# Designing a minibinder for peptidyl-tRNA hydrolase

The target is peptidyl-tRNA hydrolase from Viridiplantae.

Target sequence: MPSANSGVDEYEELAKKYEDFKMVLVVRNDLKMGKGKIAAQCSHATLGVYKHLLRRGPSILRRWEYCAQVKVVVKAETEADILALQSQARAVGLPTHITIDAGRTQIAPNSRTVMAIVGPAKLVDDVTGHLKLL

Starting binder: RLAPIRRILRSALERGQDPLIVILLPPAEIEELLRQVRAIPGLDAIFERFEVEQVGETLTFVPRRALRRARR

Predicted starting complex, target first:
Amino acid sequence: MPSANSGVDEYEELAKKYEDFKMVLVVRNDLKMGKGKIAAQCSHATLGVYKHLLRRGPSILRRWEYCAQVKVVVKAETEADILALQSQARAVGLPTHITIDAGRTQIAPNSRTVMAIVGPAKLVDDVTGHLKLL
Amino acid sequence: RLAPIRRILRSALERGQDPLIVILLPPAEIEELLRQVRAIPGLDAIFERFEVEQVGETLTFVPRRALRRARR
């Protein structure tokens, strides 16, 4: 993939500086999604950030895959919390993806349901380490 | 490559948050990881705080607090 994109890697410096990488999935607990919906929304978030990294950050994608694709699942209680966390992740240079649920029987249309963040474990912990388990 | 995973597990124990942790490893590496976790004092507390589930190459640490409502 990197050779197909002429070697673009927006996260190469993180891969050089850090060894331990993980993904955090932040789930909107206030939406009261059923188990199947949570699973699907987390899958969408993972794929979203994965596709971004295939194109723009293969170095940290490789690091995260070397770390056994570790995923840690936590919760947040509002859309504002998700957006604030995304802003914090962006400020430290971490890729994110937020799943938007277009329509549905369980929650309001266009709800932000799950955010995936990938990066060095230390930096991801700075952003999400205070969140509680789902 | 198991050291980063052990560090992530130790960090989870130290923070006391007990999140759901999901990793992807070949079965032989899962076996070795679990052997190492059992052998390391302090880190073996993972088994007190989490139920460990394996399906193929997926290893999941499920917080025991989450399982109490689902019962066993």

Every structure and outcome here is computed, and no binding was measured.

## 1. Positions 5, 24 and 62

Problem: The starting binder has no reliable pose, so its contacts are unknown. Is predicted binding enhanced by I to V at position 5, L to N at position 24 and V to T at position 62?

Solution: Yes, enhanced, and this becomes the best design so far. Binder V5 rests on target C67, N24 forms a backbone hydrogen bond with target A68, and T62 makes no lasting contact. No substitution can claim the credit alone.

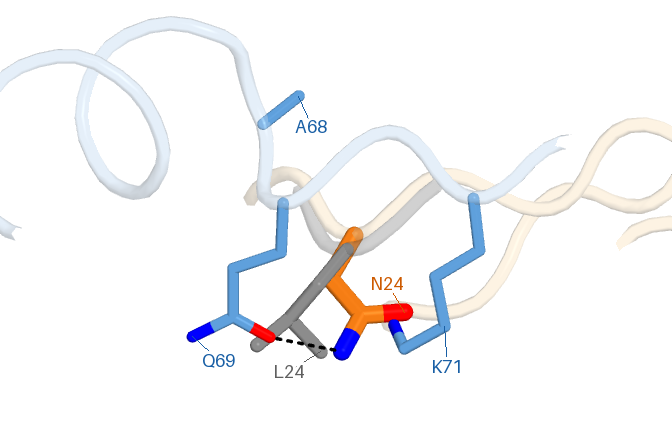
L to N at position 24 near target A68, Q69 and K71, with the old side chain gray, the new one orange and target residues blue. Only one of the repeated predictions is pictured each time, with dashes for its possible hydrogen bonds; a bond that most other predictions lack is treated as absent in the text.

## 2. Positions 1, 8 and 20

Problem: Binder R1 lies against target Y66, I8 against target K22 and V70, and L20 pairs backbones with target V73. Does predicted affinity rise or fall with R to Y at position 1, I to K at position 8 and L to I at position 20?

Solution: It falls sharply, leaving no reliable pose. Putting a charge into the hydrophobic contact at position 8 is one plausible cause.

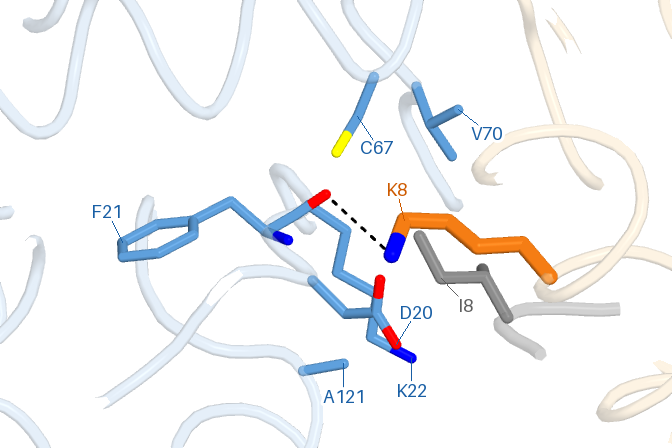
I to K at position 8, with target K22, C67 and V70.

## 3. Positions 4 and 21

Problem: Binder P4 sits on target C67, while I21, in the first strand, grazes target V70, K71 and V72. Would P to Y at position 4 and I to D at position 21 make the binder better?

Solution: Probably not; it looks far worse, and the pose becomes uncertain. Aspartate favors neither strands nor hydrophobic neighbors, which may contribute.

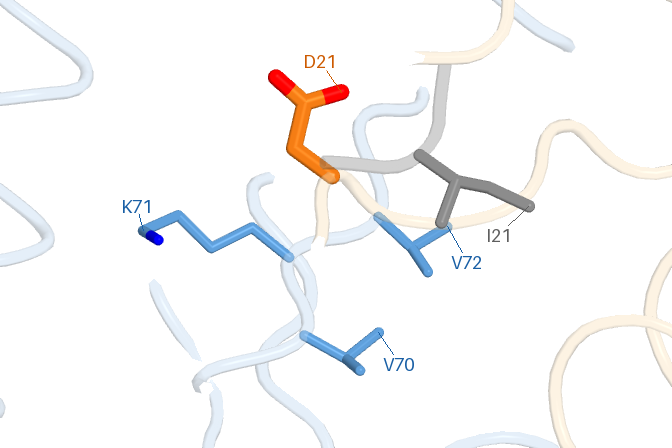
I to D at position 21, laid onto the earlier pose beside target V70, K71 and V72.

## 4. Positions 1, 5 and 22

Problem: Binder R1 and V5 touch target Y66 and C67 respectively, and V22 pairs backbones with target K71. Is modelled binding enhanced by R to E at position 1, V to A at position 5 and V to G at position 22?

Solution: No, greatly diminished, with no dependable pose. Glycine may loosen the pairing strand, while alanine offers less surface for packing.

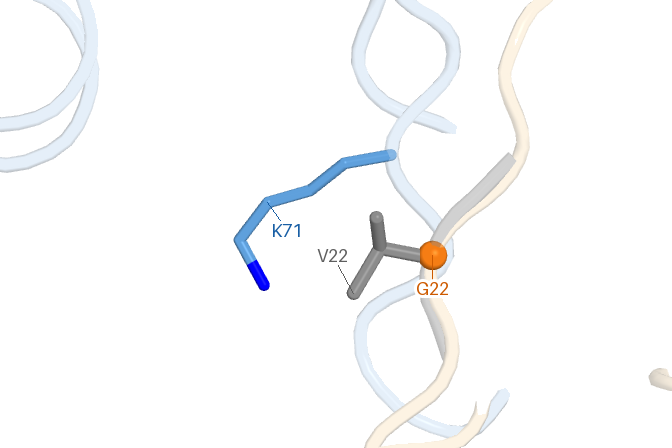
V to G at position 22, opposite target K71.

## 5. Positions 18, 20 and 22

Problem: Binder D18 brushes target L133, while L20 and V22 pair with target V73 and K71. Is affinity predicted to grow or shrink with D to M at position 18, L to M at position 20 and V to Y at position 22?

Solution: It shrinks, and the pose is unresolved. The strand may prefer a compact valine at position 22, though this mutant cannot isolate that.

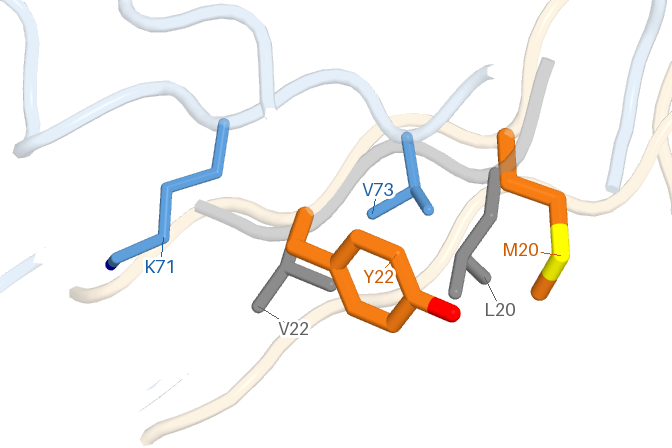
V to Y at position 22 and L to M at position 20, with target K71 and V73.

## 6. Positions 7 and 15

Problem: On the first helix, binder R7 forms salt bridges with target E19 and D20, and R15 leans on target D125 and G129. Would R to F at position 7 and R to E at position 15 help?

Solution: Probably not; it looks much worse and has no trustworthy pose. Phenylalanine cannot form salt bridges, and glutamate could repel target D125.

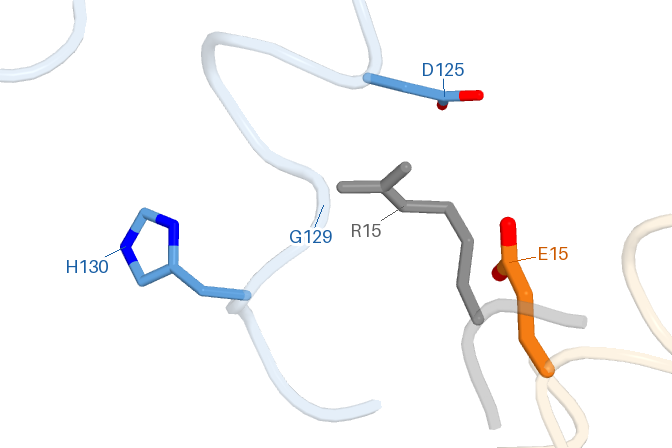
R to E at position 15, with target D125, G129 and H130.

## 7. Positions 44 and 70

Problem: Neither binder D44 nor A70 consistently touches the target. Is predicted binding enhanced by D to S at position 44 and A to R at position 70?

Solution: No, essentially unaltered. Binder S44 makes no lasting contact, R70 approaches the like-charged target K35, and Q17 loses its hydrogen bond to target H130. Both positions seem peripheral, and neither substitution is kept.

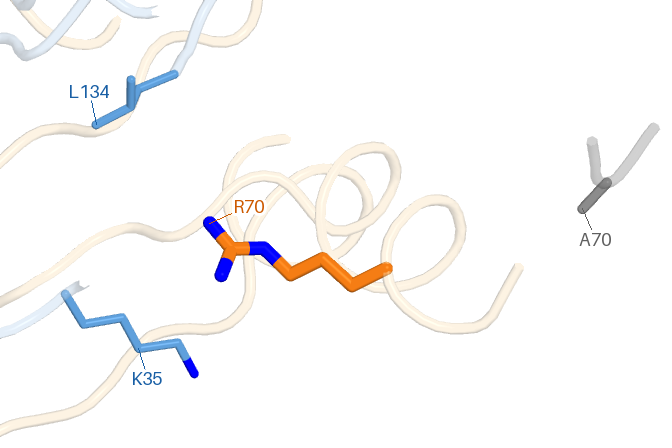
A to R at position 70 near target K35 and L134, with the old binder laid onto the new pose.

## 8. Position 15

Problem: Binder R15 lies against target D125 and G129. Does R to Q at position 15 gain or lose predicted affinity?

Solution: Neither, so arginine stays. Binder Q15 hydrogen-bonds to target D125, while Q17 touches target V74 and moves a hydrogen bond from target H130 to T128. A neutral polar side chain apparently suffices here.

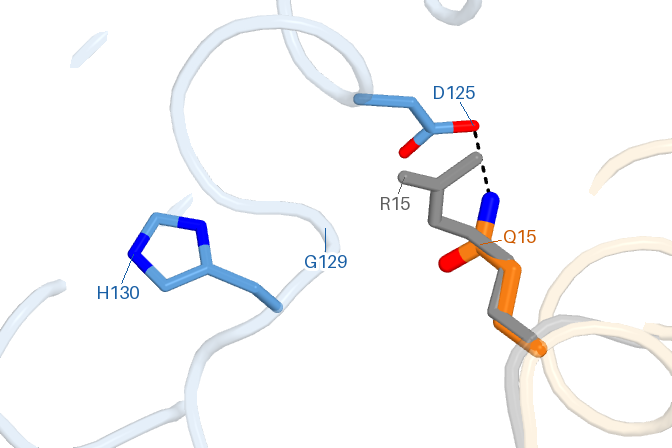
R to Q at position 15, with target D125, G129 and H130.

## 9. Positions 8, 17 and 63

Problem: Binder I8 contacts target K22 and V70, Q17 hydrogen-bonds to the backbone of target G129, H130 and L131, and P63 rests on target L133. Would I to V at position 8, Q to M at position 17 and P to R at position 63 improve things?

Solution: Probably not; it looks worse, without a reliable pose. Methionine lacks glutamine's hydrogen-bonding amide, although either other substitution could also matter.

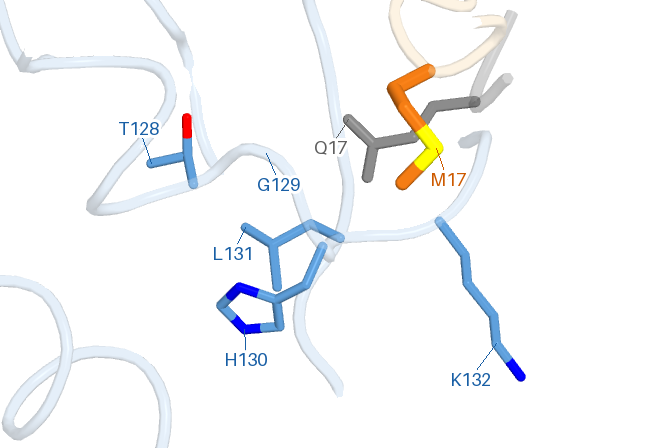
Q to M at position 17, beside target T128 through K132.

## 10. Position 12

Problem: Binder A12, on the first helix, has no lasting target contact. Is computed binding enhanced by A to I at position 12?

Solution: Yes, enhanced, making this the best design so far. Binder I12 just reaches target V72, and Q17 trades its hydrogen bond to target H130 for one to T128. The larger hydrophobic side chain may fill a gap, though so light a contact is only a partial explanation.

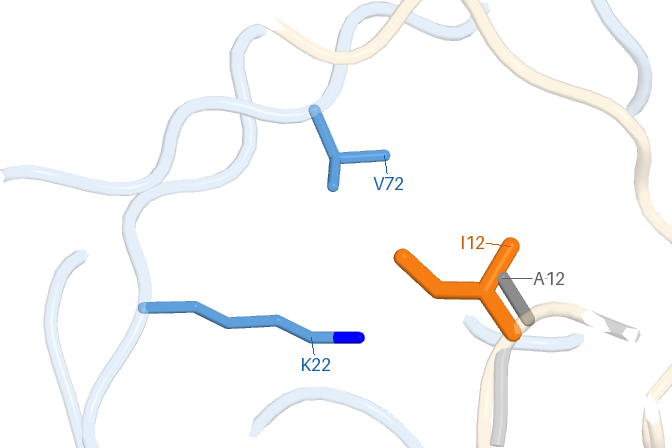
A to I at position 12, with target K22 and V72.

## 11. Positions 8 and 66

Problem: Binder I8 nestles against target K22 and V70, and A66 skims target L133. Does predicted affinity rise or fall with I to A at position 8 and A to I at position 66?

Solution: It falls steeply. Binder A8 only grazes target V70, and I66 grazes target L134. Binder Q17 and P19 settle onto target L133, but Q17 loses target T128, G129 and L131. Lost bulk at position 8 may let the interface shift.

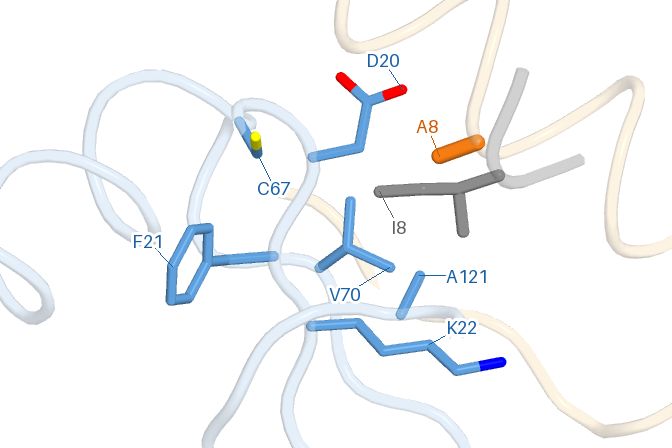
I to A at position 8, with target K22, C67 and V70.

## 12. Position 20

Problem: Binder L20 both pairs with and packs against target V73. Would L to Y at position 20 make the binder better?

Solution: Probably not; it looks unchanged, so leucine stays. Binder Y20 keeps those contacts and reaches target L134, while I8, I21 and R65 add packing against target C67, V72 and L133 respectively. There seems to be room for a ring, but extra contacts need not bring improvement.

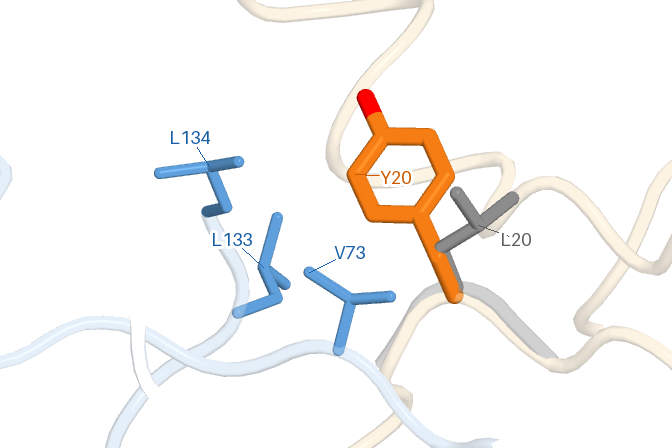
L to Y at position 20, with target V73, L133 and L134.

## 13. Positions 4, 19 and 20

Problem: Binder P4, P19 and L20 rest on target C67, V72 and V73 respectively. Is predicted binding enhanced by P to V at position 4, P to Y at position 19 and L to A at position 20?

Solution: No, strongly diminished. Binder V4 adds target Y66 and Y19 adds target V74, but A20 keeps only its backbone pairing. Binder I8 loses target K22, and Q17 loses target T128 and G129. Tyrosine may crowd the loop while alanine leaves target V73 uncovered.

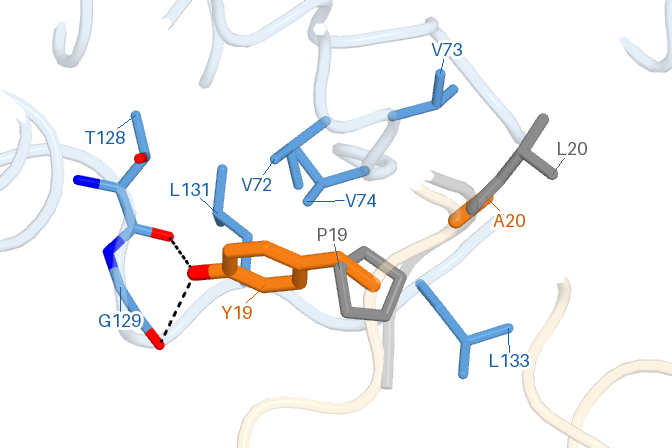
P to Y at position 19 and L to A at position 20, with target V72, V73 and V74.

## 14. Position 18

Problem: Binder D18, in the loop before the first strand, lightly touches target L133. Does D to K at position 18 gain or lose modelled affinity?

Solution: It loses affinity. Binder K18 still brushes target L133, but Q17 lets go of target T128, G129 and L131. Aspartate may help hold this loop in its binding shape.

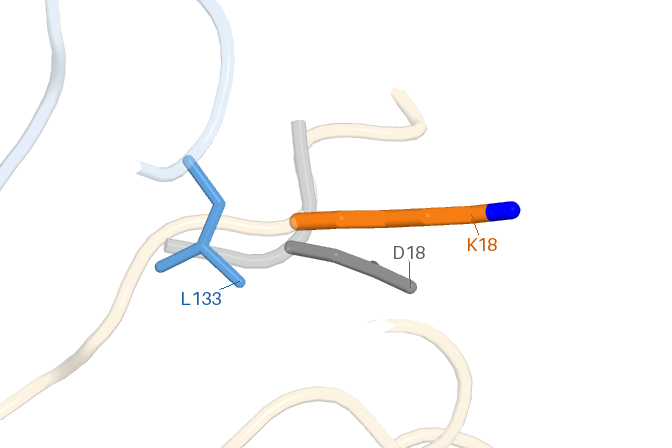
D to K at position 18, next to target L133.

## 15. Positions 7, 17 and 24

Problem: Binder R7 bridges to target E19 and D20, Q17 hydrogen-bonds to target T128 and L131, and N24 to target A68 and K71. Would R to N at position 7, Q to I at position 17 and N to W at position 24 help?

Solution: Probably not; it looks far worse, with no dependable pose. Three polar anchors change together, so blame cannot be assigned to one.

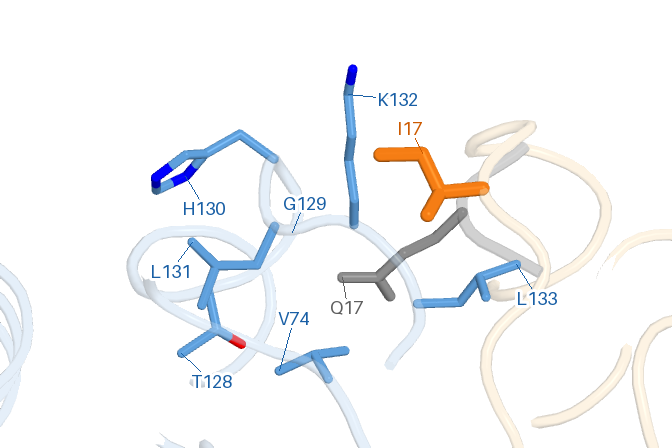
Q to I at position 17, with target V74 and T128 through L133.

## 16. Positions 4 and 69

Problem: Binder P4 touches target C67, and R69, on the last helix, hydrogen-bonds to the backbone of target L134. Is predicted binding enhanced by P to W at position 4 and R to P at position 69?

Solution: No, diminished. Binder W4 hydrogen-bonds to target E19 and packs against target R63 and C67, but P69 makes no lasting contact. Proline cannot donate the lost hydrogen bond and may distort its helix; tryptophan could also be at fault.

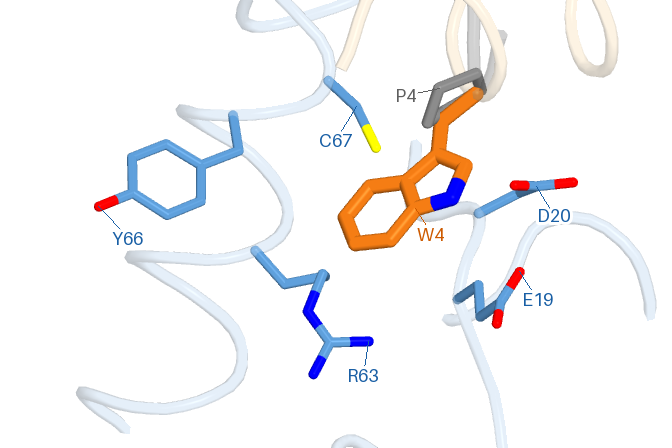
P to W at position 4, with target E19, R63 and C67.

## 17. Positions 19 and 40

Problem: Binder P19 presses on target V72, whereas I40, in a loop, has no consistent target contact. Does predicted affinity rise or fall with P to A at position 19 and I to E at position 40?

Solution: It rises greatly, giving a new best design so far. Binder A19 lightly touches target V72, V73, V74 and L133, E40 stays clear, and N24 loses its hydrogen bond to target K71. These contacts hardly explain the gain. Alanine might relax the loop, or glutamate might suit a solvent-facing site.

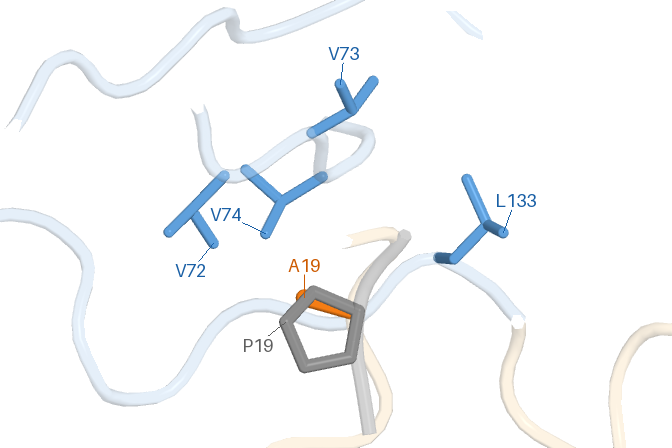
P to A at position 19, with target V72, V73, V74 and L133.

## 18. Position 3

Problem: Binder A3, early in the first helix, makes no lasting target contact. Would A to R at position 3 make the binder better?

Solution: Probably not; it looks unchanged, and alanine stays. Binder R3 finds no steady partner either, presumably because it faces solvent.

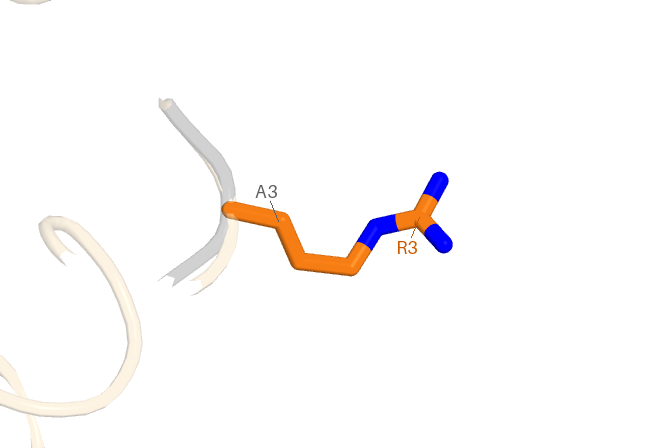
A to R at position 3, with no target residue near enough to draw.

## 19. Positions 7 and 12

Problem: Binder R7 forms salt bridges with target E19 and D20, and I12 grazes target K22 and V72. Is computed binding enhanced by R to K at position 7 and I to E at position 12?

Solution: No, greatly diminished. Binder K7 bridges only to target D20. Binder E12 gains a salt bridge with target K22 but approaches the like-charged target D125. Binder R15 leaves target D125, and Q17 loses target T128 and G129. One new salt bridge apparently cannot offset the repulsion and lost contacts.

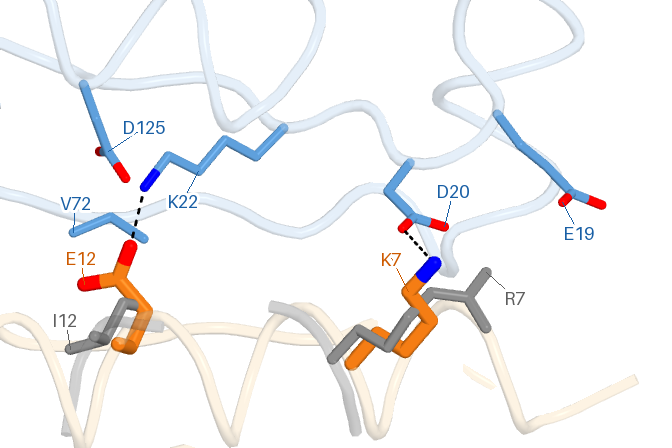
R to K at position 7 and I to E at position 12, with target E19, D20, K22, V72 and D125.

## What the predictions favor

The best design overall is mutant 17, predicted to be far better than the start and to have a well-defined interface. It carries V5, I12, A19, N24, E40 and T62.

Final binder: RLAPVRRILRSILERGQDALIVINLPPAEIEELLRQVRAEPGLDAIFERFEVEQVGETLTFTPRRALRRARR

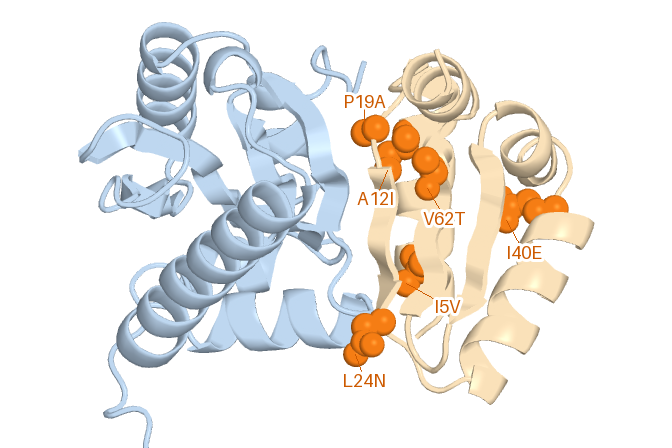
The final complex, with the target pale blue, the binder pale orange and side chains that differ from the start as orange spheres.

The predictions favor a binder strand whose positions 20, 22 and 24 pair backbones with target V73, K71 and A68. Position 20 accepts leucine or tyrosine, while valine at 22 and asparagine at 24 are the supported choices.

On the first helix, they favor hydrophobic V5 and I8 against target C67 and V70, isoleucine at 12 near target V72, and arginine at 7 facing target E19 and D20. Binder S11 hydrogen-bonds to target D125, beside which position 15 takes arginine or glutamine.

In the following loop, they favor Q17 bonding to the backbone of target T128 and L131, D18 pairing with target L133, and a small residue at 19, though alanine was tested only alongside E40. Binder P63 and A66 cover target L133 and L134.

Lysine at 18 is disfavored on its own. Combined substitutions also suggest avoiding smaller or charged residues at 8, acids near target D125, glycine or aspartate in the pairing strand, and replacements for binder P4, R7 or Q17.